Q: The target is a VOC family protein from an unclassified Streptomyces: MAPSPDREPPFTALGRTVVLVADAEAALAFYRDVLGFAVLHDRTADGYRYLHIGLPGPTGQPAVGLWLMPAATARERDLIGRQCGGQPMLVLYTDDVRRTGTRLRASGVRVWNERVGDAGRSLHFADLYGNVIVAAQLTGS

The starting binder is this nanobody: QLQLVESGGGLVQAGGSMRLSCAASRNYKPYFSGWHRQAPGKQRELVAKIAGDDTDYADSVKGRFTISRDNTKNTVYLQMNSLKVEDTAVYYCAALVRSSAKYYWGQGTQVTVSS

In silico complex, binder last:
């Protein structure tokens, strides 16, 4: 009596991706207060602050978050704002990218590369360090 | 080096009004500016925030306090009306500055509301 093959994936979720930061408090202020992220985890242990943030999901459960990680070495500090070499570091979805663009500009965030196409609408902006982020409003279906 | 300096605090009777000012030592462009306060024995709390035309307030001050910014003077204001004894605190201004990507704090100004 042989059971059917079971091909469970080795991972169940994408948890966190890292954003290198110069100052956790300044980065938190930008991501929380300009971009609307919520704090998922903020604990200090042995003098090291573990700061994780995310966007609220439809069910209220976090899916993917960011680890705002202070740069510890000269090599890491050189990457602040340049983690992806000038390419988008993140894509953030929105239900109204025009309103998002208006809100970003009102907060002094530069917006560029606004596009309208069959896949939807998008724009580019940068975080406080210059990391490029795409805001995208995908076509309904 | 950017410095933020608060002024306008002092003693005021309950029901009164007061305007705080936060002057910057030079021109700057913020992502946002805000006012915080810390009452004796309590943690510092956000009171008001301004980003462009958008404002946000703590529930305890909504309808009584108004934040504004005068870009020509590099100054952020907090107009406080209908003051209560529980508004007694040291008030700090703060800003997240675009060019430096740093969060700056003022030294604070005392507001004392007497009954």
């Amino acid at each position: 009596m042989a059971p059917s093959p079971d091909r469970e994936p080795p991972f169940t979720a994408l948890g966190r991706t890292v954003v290198l930061v110069a100052d956790a408090e300044a980065a938190l202020a930008f991501y929380r207060d300009v971009l609307g992220f919520a704090v998922l985890h903020d604990r200090t242990a042995d003098g090291y602050r573990y700061l994780h943030i995310g966007l609220p999901g439809p069910t209220g459960q976090p899916a993917v978050g960011l680890w705002l990680m202070p740069a510890a070495t000269a090599r890491e500090r050189d990457l602040i704002g340049r983690q992806c070499g000038g390419q988008p570091m993140l894509v953030l979805y929105t239900d109204d990218v025009r309103r998002t663009g208006t809100r970003l500009r009102a907060s002094g965030v530069r917006v560029w590369n606004e596009r309208v196409g069959d896949a939807g609408r998008s724009l580019h902006f940068a975080d406080l360090y210059g990391n490029v982020i795409v805001a995208a409003q995908l076509t309904g279906s | 080096q950017l410095q933020l300096v608060e002024s306008g605090g002092g003693l005021v009777q309950a029901g009164g009004s007061m305007r705080l000012s936060c002057a910057a030592s030079r021109n700057y462009k913020p992502y946002f500016s805000g006012w915080h306060r810390q009452a004796p024995g309590k943690q510092r709390e956000l009171v008001a925030k301004i980003a462009g035309d958008d404002t946000d307030y703590a529930d305890s001050v909504k309808g009584r306090f108004t934040i504004s910014r005068d870009n020509t003077k590099n100054t952020v204001y907090l107009q406080m009306n209908s003051l209560k004894v529980e508004d007694t605190a040291v008030y700090y201004c703060a800003a997240l500055v675009r060019s430096s990507a740093k969060y700056y704090w003022g030294q604070g100004t005392q507001v004392t509301v007497s009954s």

How does it sit on the target?

A: With each chain numbered sequentially, the binder's Tyr31, Phe32, Leu96 and Tyr103 lie along a target helix that includes Ala26, Ala29, Phe30 and Val34. The binder's Lys49 forms a salt bridge with target Asp33, while other CDR residues reach the target around Ser107 and Leu128. All structures and outcomes here are computational predictions of the interface, not measurements.

Q: Binder Tyr31, in CDR1, rests against target Phe30, Val109 and Leu128. Does Y31W bring stronger binding than the start, our reference?

A: No, predicted binding weakens sharply. No reliable pose emerges, but the larger indole may not fit this hydrophobic patch.

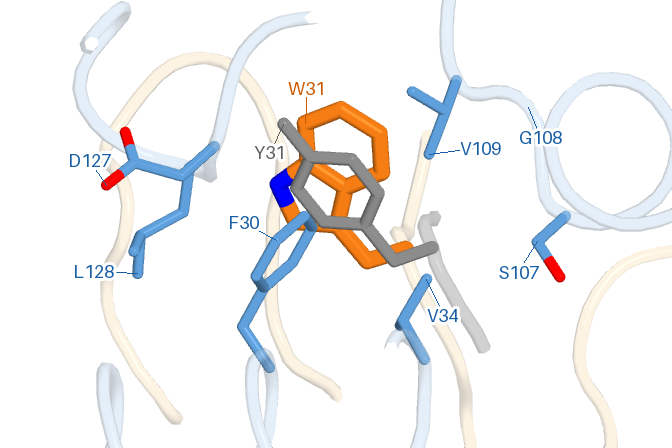
Y31W near target Phe30, Val109 and Leu128, with the old side chain gray, the new one orange and target residues blue. Throughout, dashed lines are the polar contacts of just the one model drawn; some don't hold up in repeat predictions, and the text doesn't count them.

Q: Binder Arg98, in CDR3, lies against target Gly108 and hydrogen-bonds to its backbone. Is R98E a gain, a loss or a wash?

A: A predicted loss. The pose is uncertain, though glutamate's side chain cannot donate a hydrogen bond as arginine's does, which may matter.

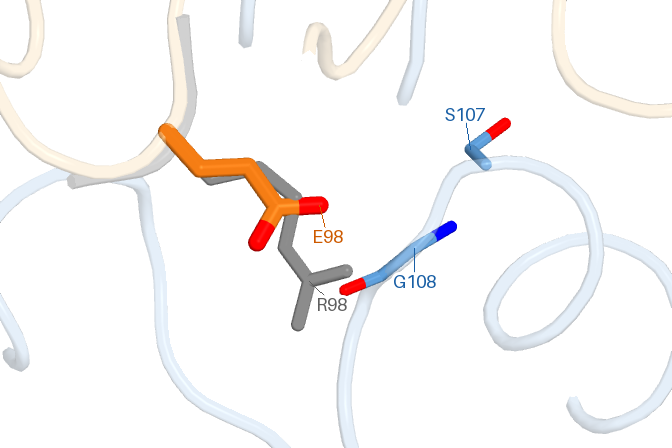
R98E beside target Ser107 and Gly108.

Q: Is Y31D, replacing the ring that meets target Phe30, Val109 and Leu128, a neutral mutation?

A: No, it is computed to be very detrimental. The binder has no convincing placement, probably because a short, charged side chain suits that nonpolar surface poorly.

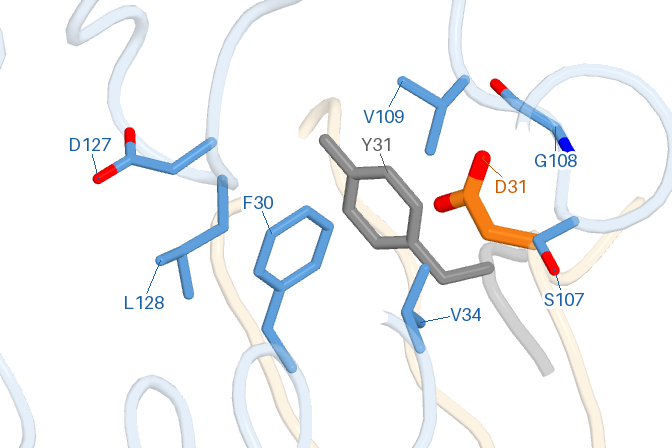
Y31D with target Phe30, Val109 and Leu128.

Q: Binder Ala51, in CDR2, touches target Ser107. What does A51V do?

A: It strengthens predicted binding, and this design becomes the reference. Valine meets target Val34 instead, likely a better hydrophobic match.

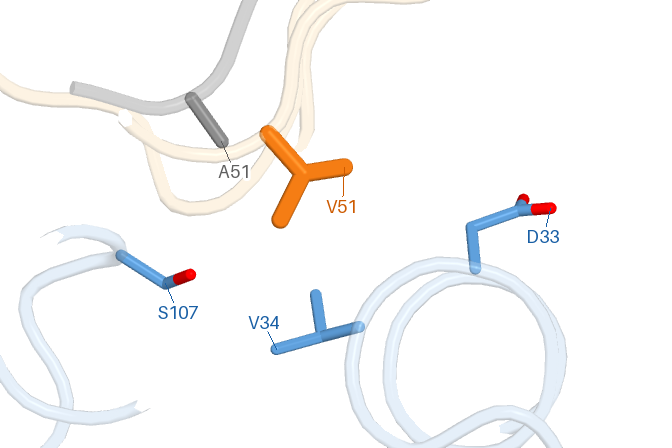
A51V among target Asp33, Val34 and Ser107.

Q: Binder Arg98 still leans on target Gly108. Does R98K outperform the reference?

A: No, it is predicted to underperform. Lysine hydrogen-bonds to that glycine's backbone but no longer packs against it, suggesting that charge alone cannot replace arginine's broad, flat end.

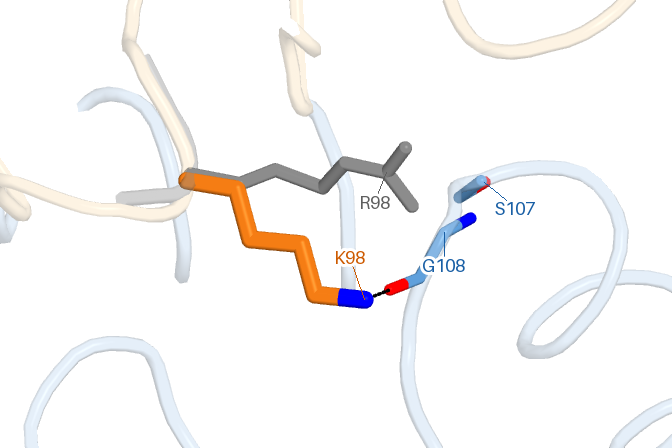
R98K next to target Ser107 and Gly108.

Q: Binder Ser99, in CDR3, has no lasting target contact. Does S99E make a better binder?

A: No, the predictions put them on par, so serine stays. Glutamate finds no steady partner either, which probably explains the tie.

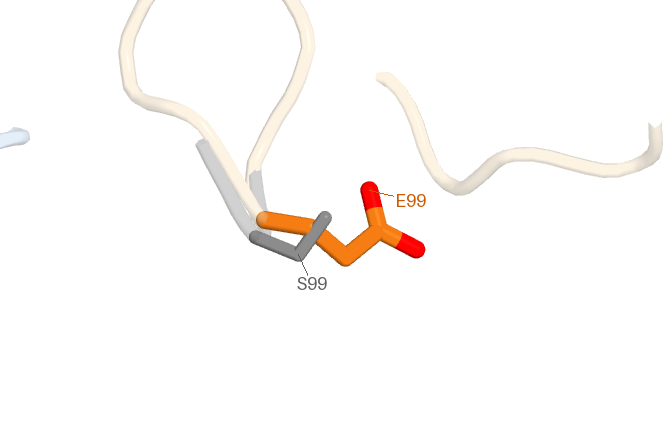
S99E, with no target residue near enough to draw.

Q: Binder Ala101, in CDR3, nestles against target loop residues Leu128 and Tyr129. Does A101G strengthen binding?

A: No, modelled binding is much weaker. Glycine only grazes target Ala26 and Leu128. Losing the methyl group likely removes a snug contact and loosens CDR3.

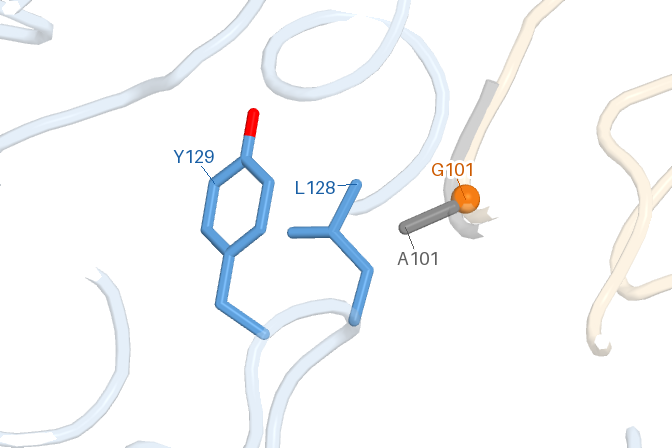
A101G beside target Leu128 and Tyr129.

Q: V51Y replaces the valine resting on target Val34. Gain, loss or wash?

A: A computed loss. Tyrosine just brushes target Ala106 and Ser107, although binder Phe32 picks up target Val34 and binder Gly52 gains a backbone hydrogen bond to target Ala106. The ring seems too large to sit where valine does.

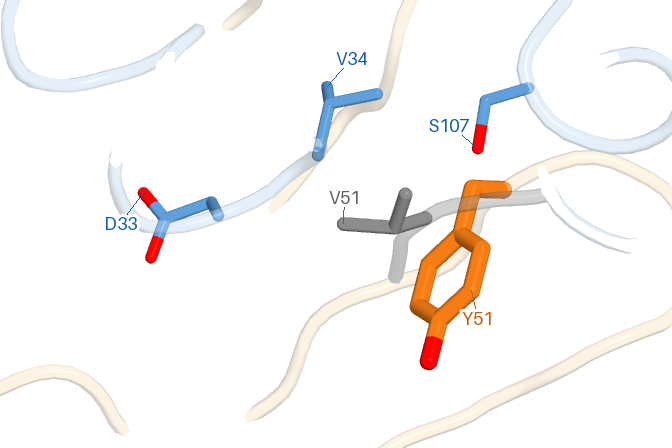
V51Y with target Asp33, Val34 and Ser107.

Q: Binder Tyr103, in CDR3, covers target Ala26 and Ala29. Is Y103D neutral?

A: No, it is predicted to be severely detrimental. Aspartate contacts target Glu25 and Ala26 and lies near target Asp23, so charge repulsion probably compounds the loss of nonpolar cover.

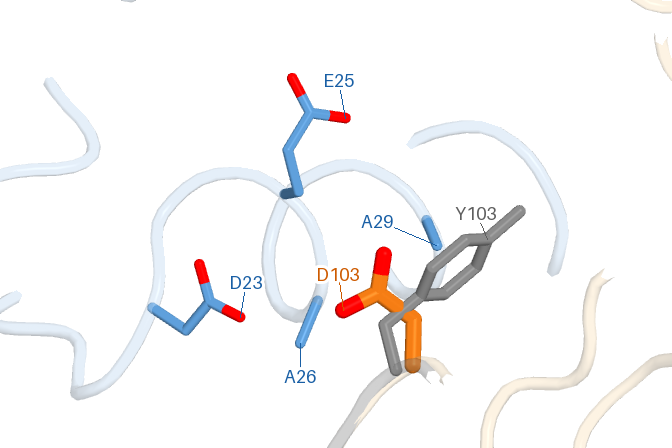
Y103D near target Asp23, Glu25, Ala26 and Ala29.

Q: Binder Lys29, in CDR1, has no consistent partner on the target. What does K29S do?

A: It weakens predicted binding. Serine has no partner either, so the contacts leave this unexplained.

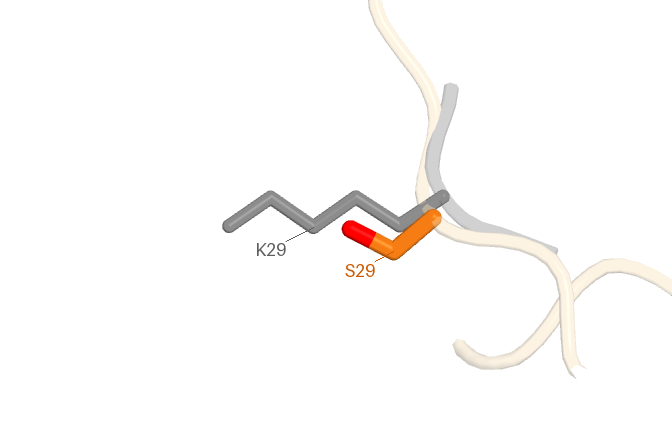
K29S, with no target residue within drawing distance.

Q: Binder Gly52, in CDR2, skims target Ala106 and Ser107. Is it fair to say G52Q outperforms the reference?

A: No, it is computed to fall far short. Glutamine makes only glancing contact with target Arg105 and Ala106. Binder Lys49 gains a hydrogen bond to the backbone of target Asp33, but binder Val51 slips from target Val34 to Ser107. A side chain here may displace CDR2.

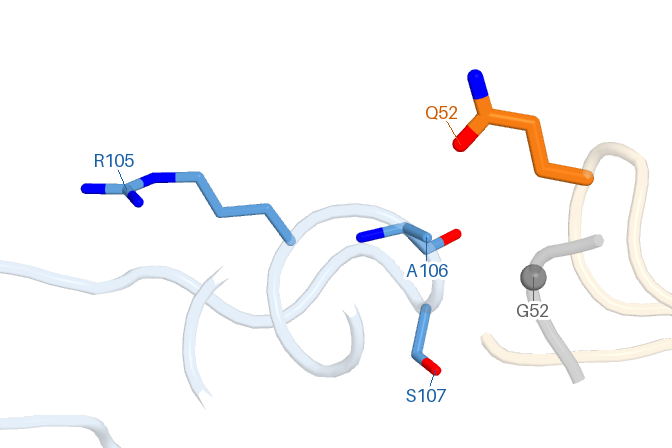
G52Q alongside target Arg105, Ala106 and Ser107.

Q: Binder Leu96, in CDR3, sits on target Ala26, Ala29 and Phe30. Is the L96F design the better binder?

A: No, it is expected to be far poorer. Its pose is unresolved, but a rigid ring may crowd the helix where leucine fits.

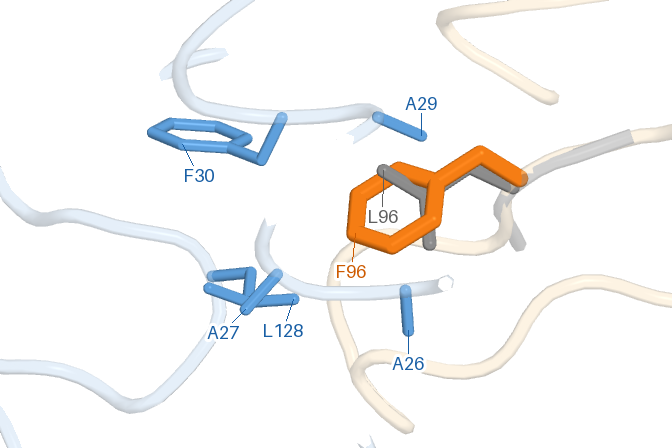
L96F laid onto the earlier design's pose, near target Ala26, Ala29 and Phe30.

Q: Binder Asp54, in CDR2, only just reaches the target's Arg103. Does D54Q bring stronger binding?

A: No, predicted binding roughly matches the reference, which keeps aspartate. Glutamine makes no persistent contact, suggesting that this light touch contributes little.

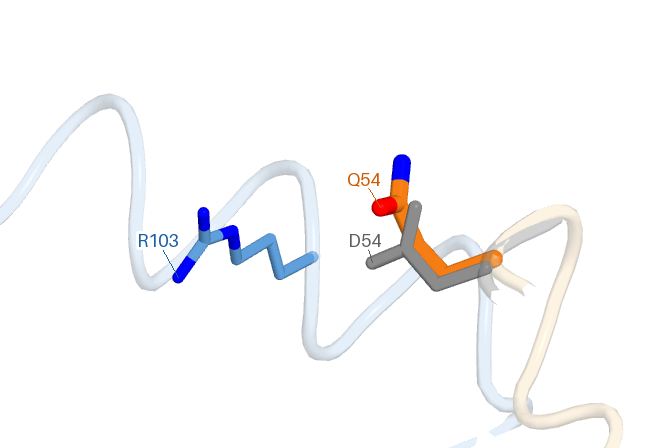
D54Q near the target's Arg103.

Q: Binder Phe32, in CDR1, lies against target Asp33. Quick check on F32M: gain, loss or wash?

A: A predicted gain, so F32M joins A51V in the reference. Methionine keeps that contact, while binder Trp105 now touches and hydrogen-bonds to target Glu25. The more flexible side chain may let the binder settle better along the helix.

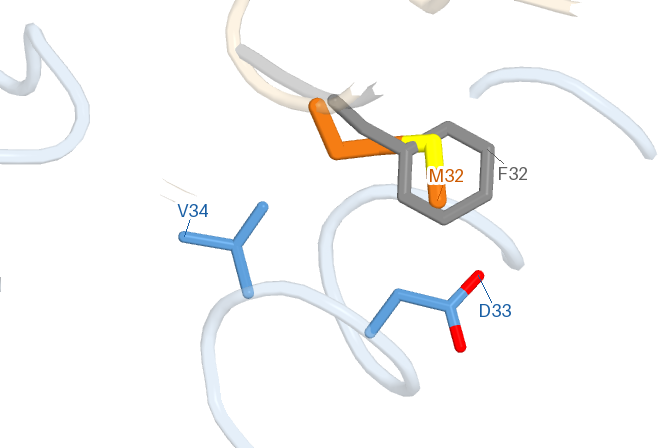
F32M beside target Asp33 and Val34.

Q: Binder Tyr31 now contacts target Phe30, Gly108, Val109 and Leu128. Is Y31T neutral?

A: No, the computed penalty is large. Threonine meets target Val34 and Ser107 instead. Binder Arg98 moves from target Gly108 to Val109 and the Ala126 backbone, and binder Trp105 loses target Glu25. Threonine seems too small to fill tyrosine's place.

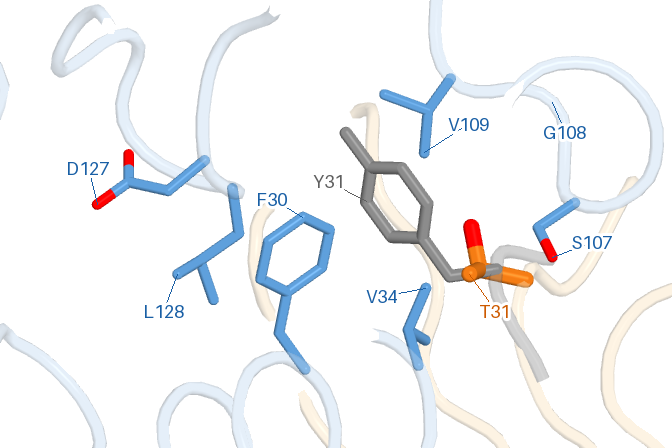
Y31T among target Phe30, Val34, Ser107, Val109 and Leu128.

Q: Binder Tyr103 now spans target Glu25, Ala26 and Ala29. What does Y103L do?

A: It strengthens modelled binding and is carried forward. Leucine keeps the same partners, although binder Trp105 lets go of target Glu25. The contacts alone don't explain the gain; a compact aliphatic group may fit the alanines better.

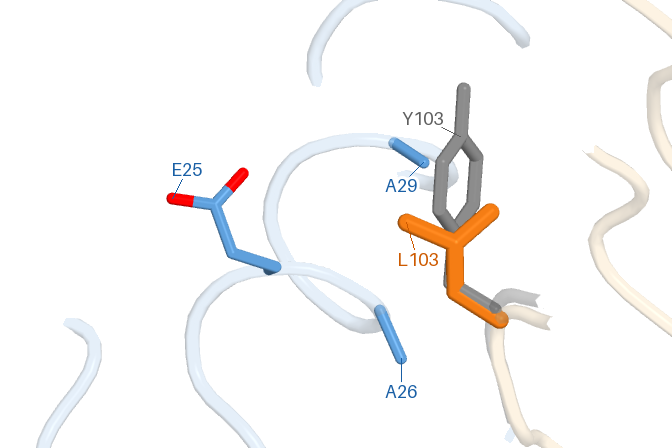
Y103L with target Glu25, Ala26 and Ala29.

Q: R98Y replaces the arginine lying on target Gly108. Does that design outperform the reference?

A: No, it is predicted to underperform badly. Tyrosine scarcely reaches target Gly108 and Arg110, perhaps because its stiff ring cannot follow the loop as arginine does.

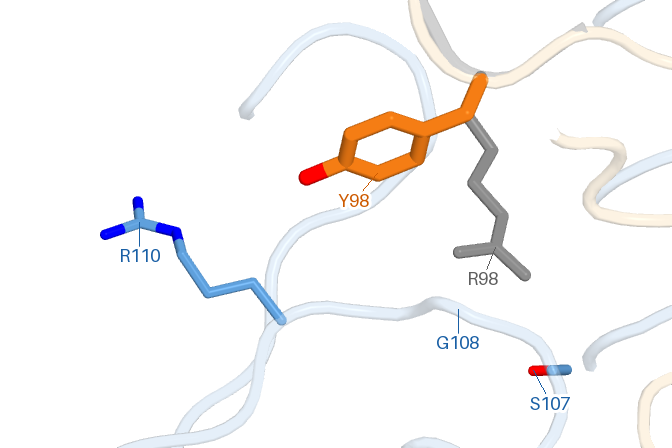
R98Y near target Ser107, Gly108 and Arg110.

Q: Binder Leu103 rests on target Glu25, Ala26 and Ala29. Does L103R give a better binder?

A: No, a much poorer one by prediction, with no dependable pose. Despite the acidic residues nearby, this spot appears to prefer nonpolar cover to either charge.

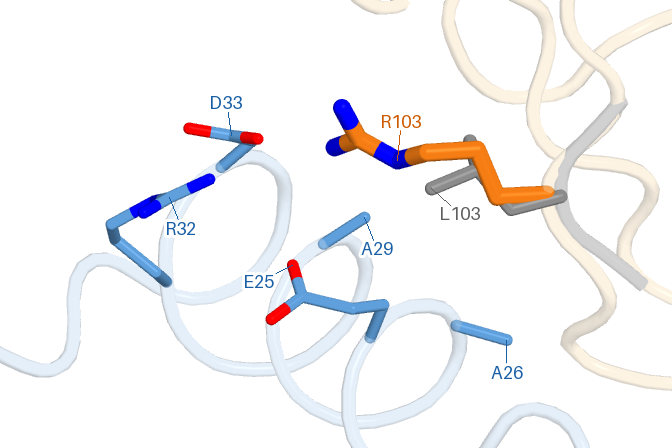
L103R laid onto the earlier design's pose, near target Glu25, Ala26, Ala29 and Arg32.

Q: Which design ranks best overall?

A: The one carrying F32M+A51V+Y103L: QLQLVESGGGLVQAGGSMRLSCAASRNYKPYMSGWHRQAPGKQRELVAKIVGDDTDYADSVKGRFTISRDNTKNTVYLQMNSLKVEDTAVYYCAALVRSSAKLYWGQGTQVTVSS

It is predicted to bind far better than the start, and its interface is modelled with confidence.

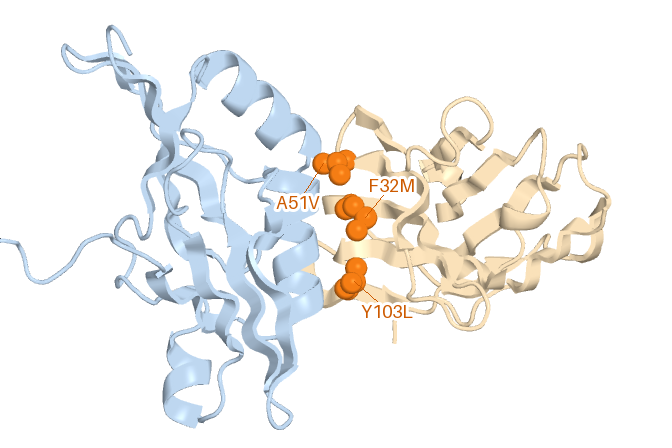
The whole final complex, with the target pale blue, the binder pale orange and the side chains that differ from the start as orange spheres.

Q: What does this target want from a binder?

A: The predictions favor closely sized nonpolar contacts. In the binder, that means Tyr31 on the target's Phe30, Val109 and Leu128 patch, leucines at 96 and 103 over the helix alanines, and Ala101 against target Leu128 and Tyr129. They also favor compact Val51 on target Val34, glycine at binder position 52, flexible Met32 by target Asp33, and Arg98 along target Gly108.

The best design has salt bridges from binder Lys49 and Asp54 to target Asp33 and Arg103, respectively, though the first is never varied and the second seems dispensable. Binder position 99 tolerates glutamate, while position 29 prefers lysine to serine for unclear reasons.

The predictions disfavor extra bulk at binder positions 31, 51, 52 and 96 beyond those choices, smaller side chains at 31 and 101, charge at 31 or 103, and even a conservative replacement of Arg98.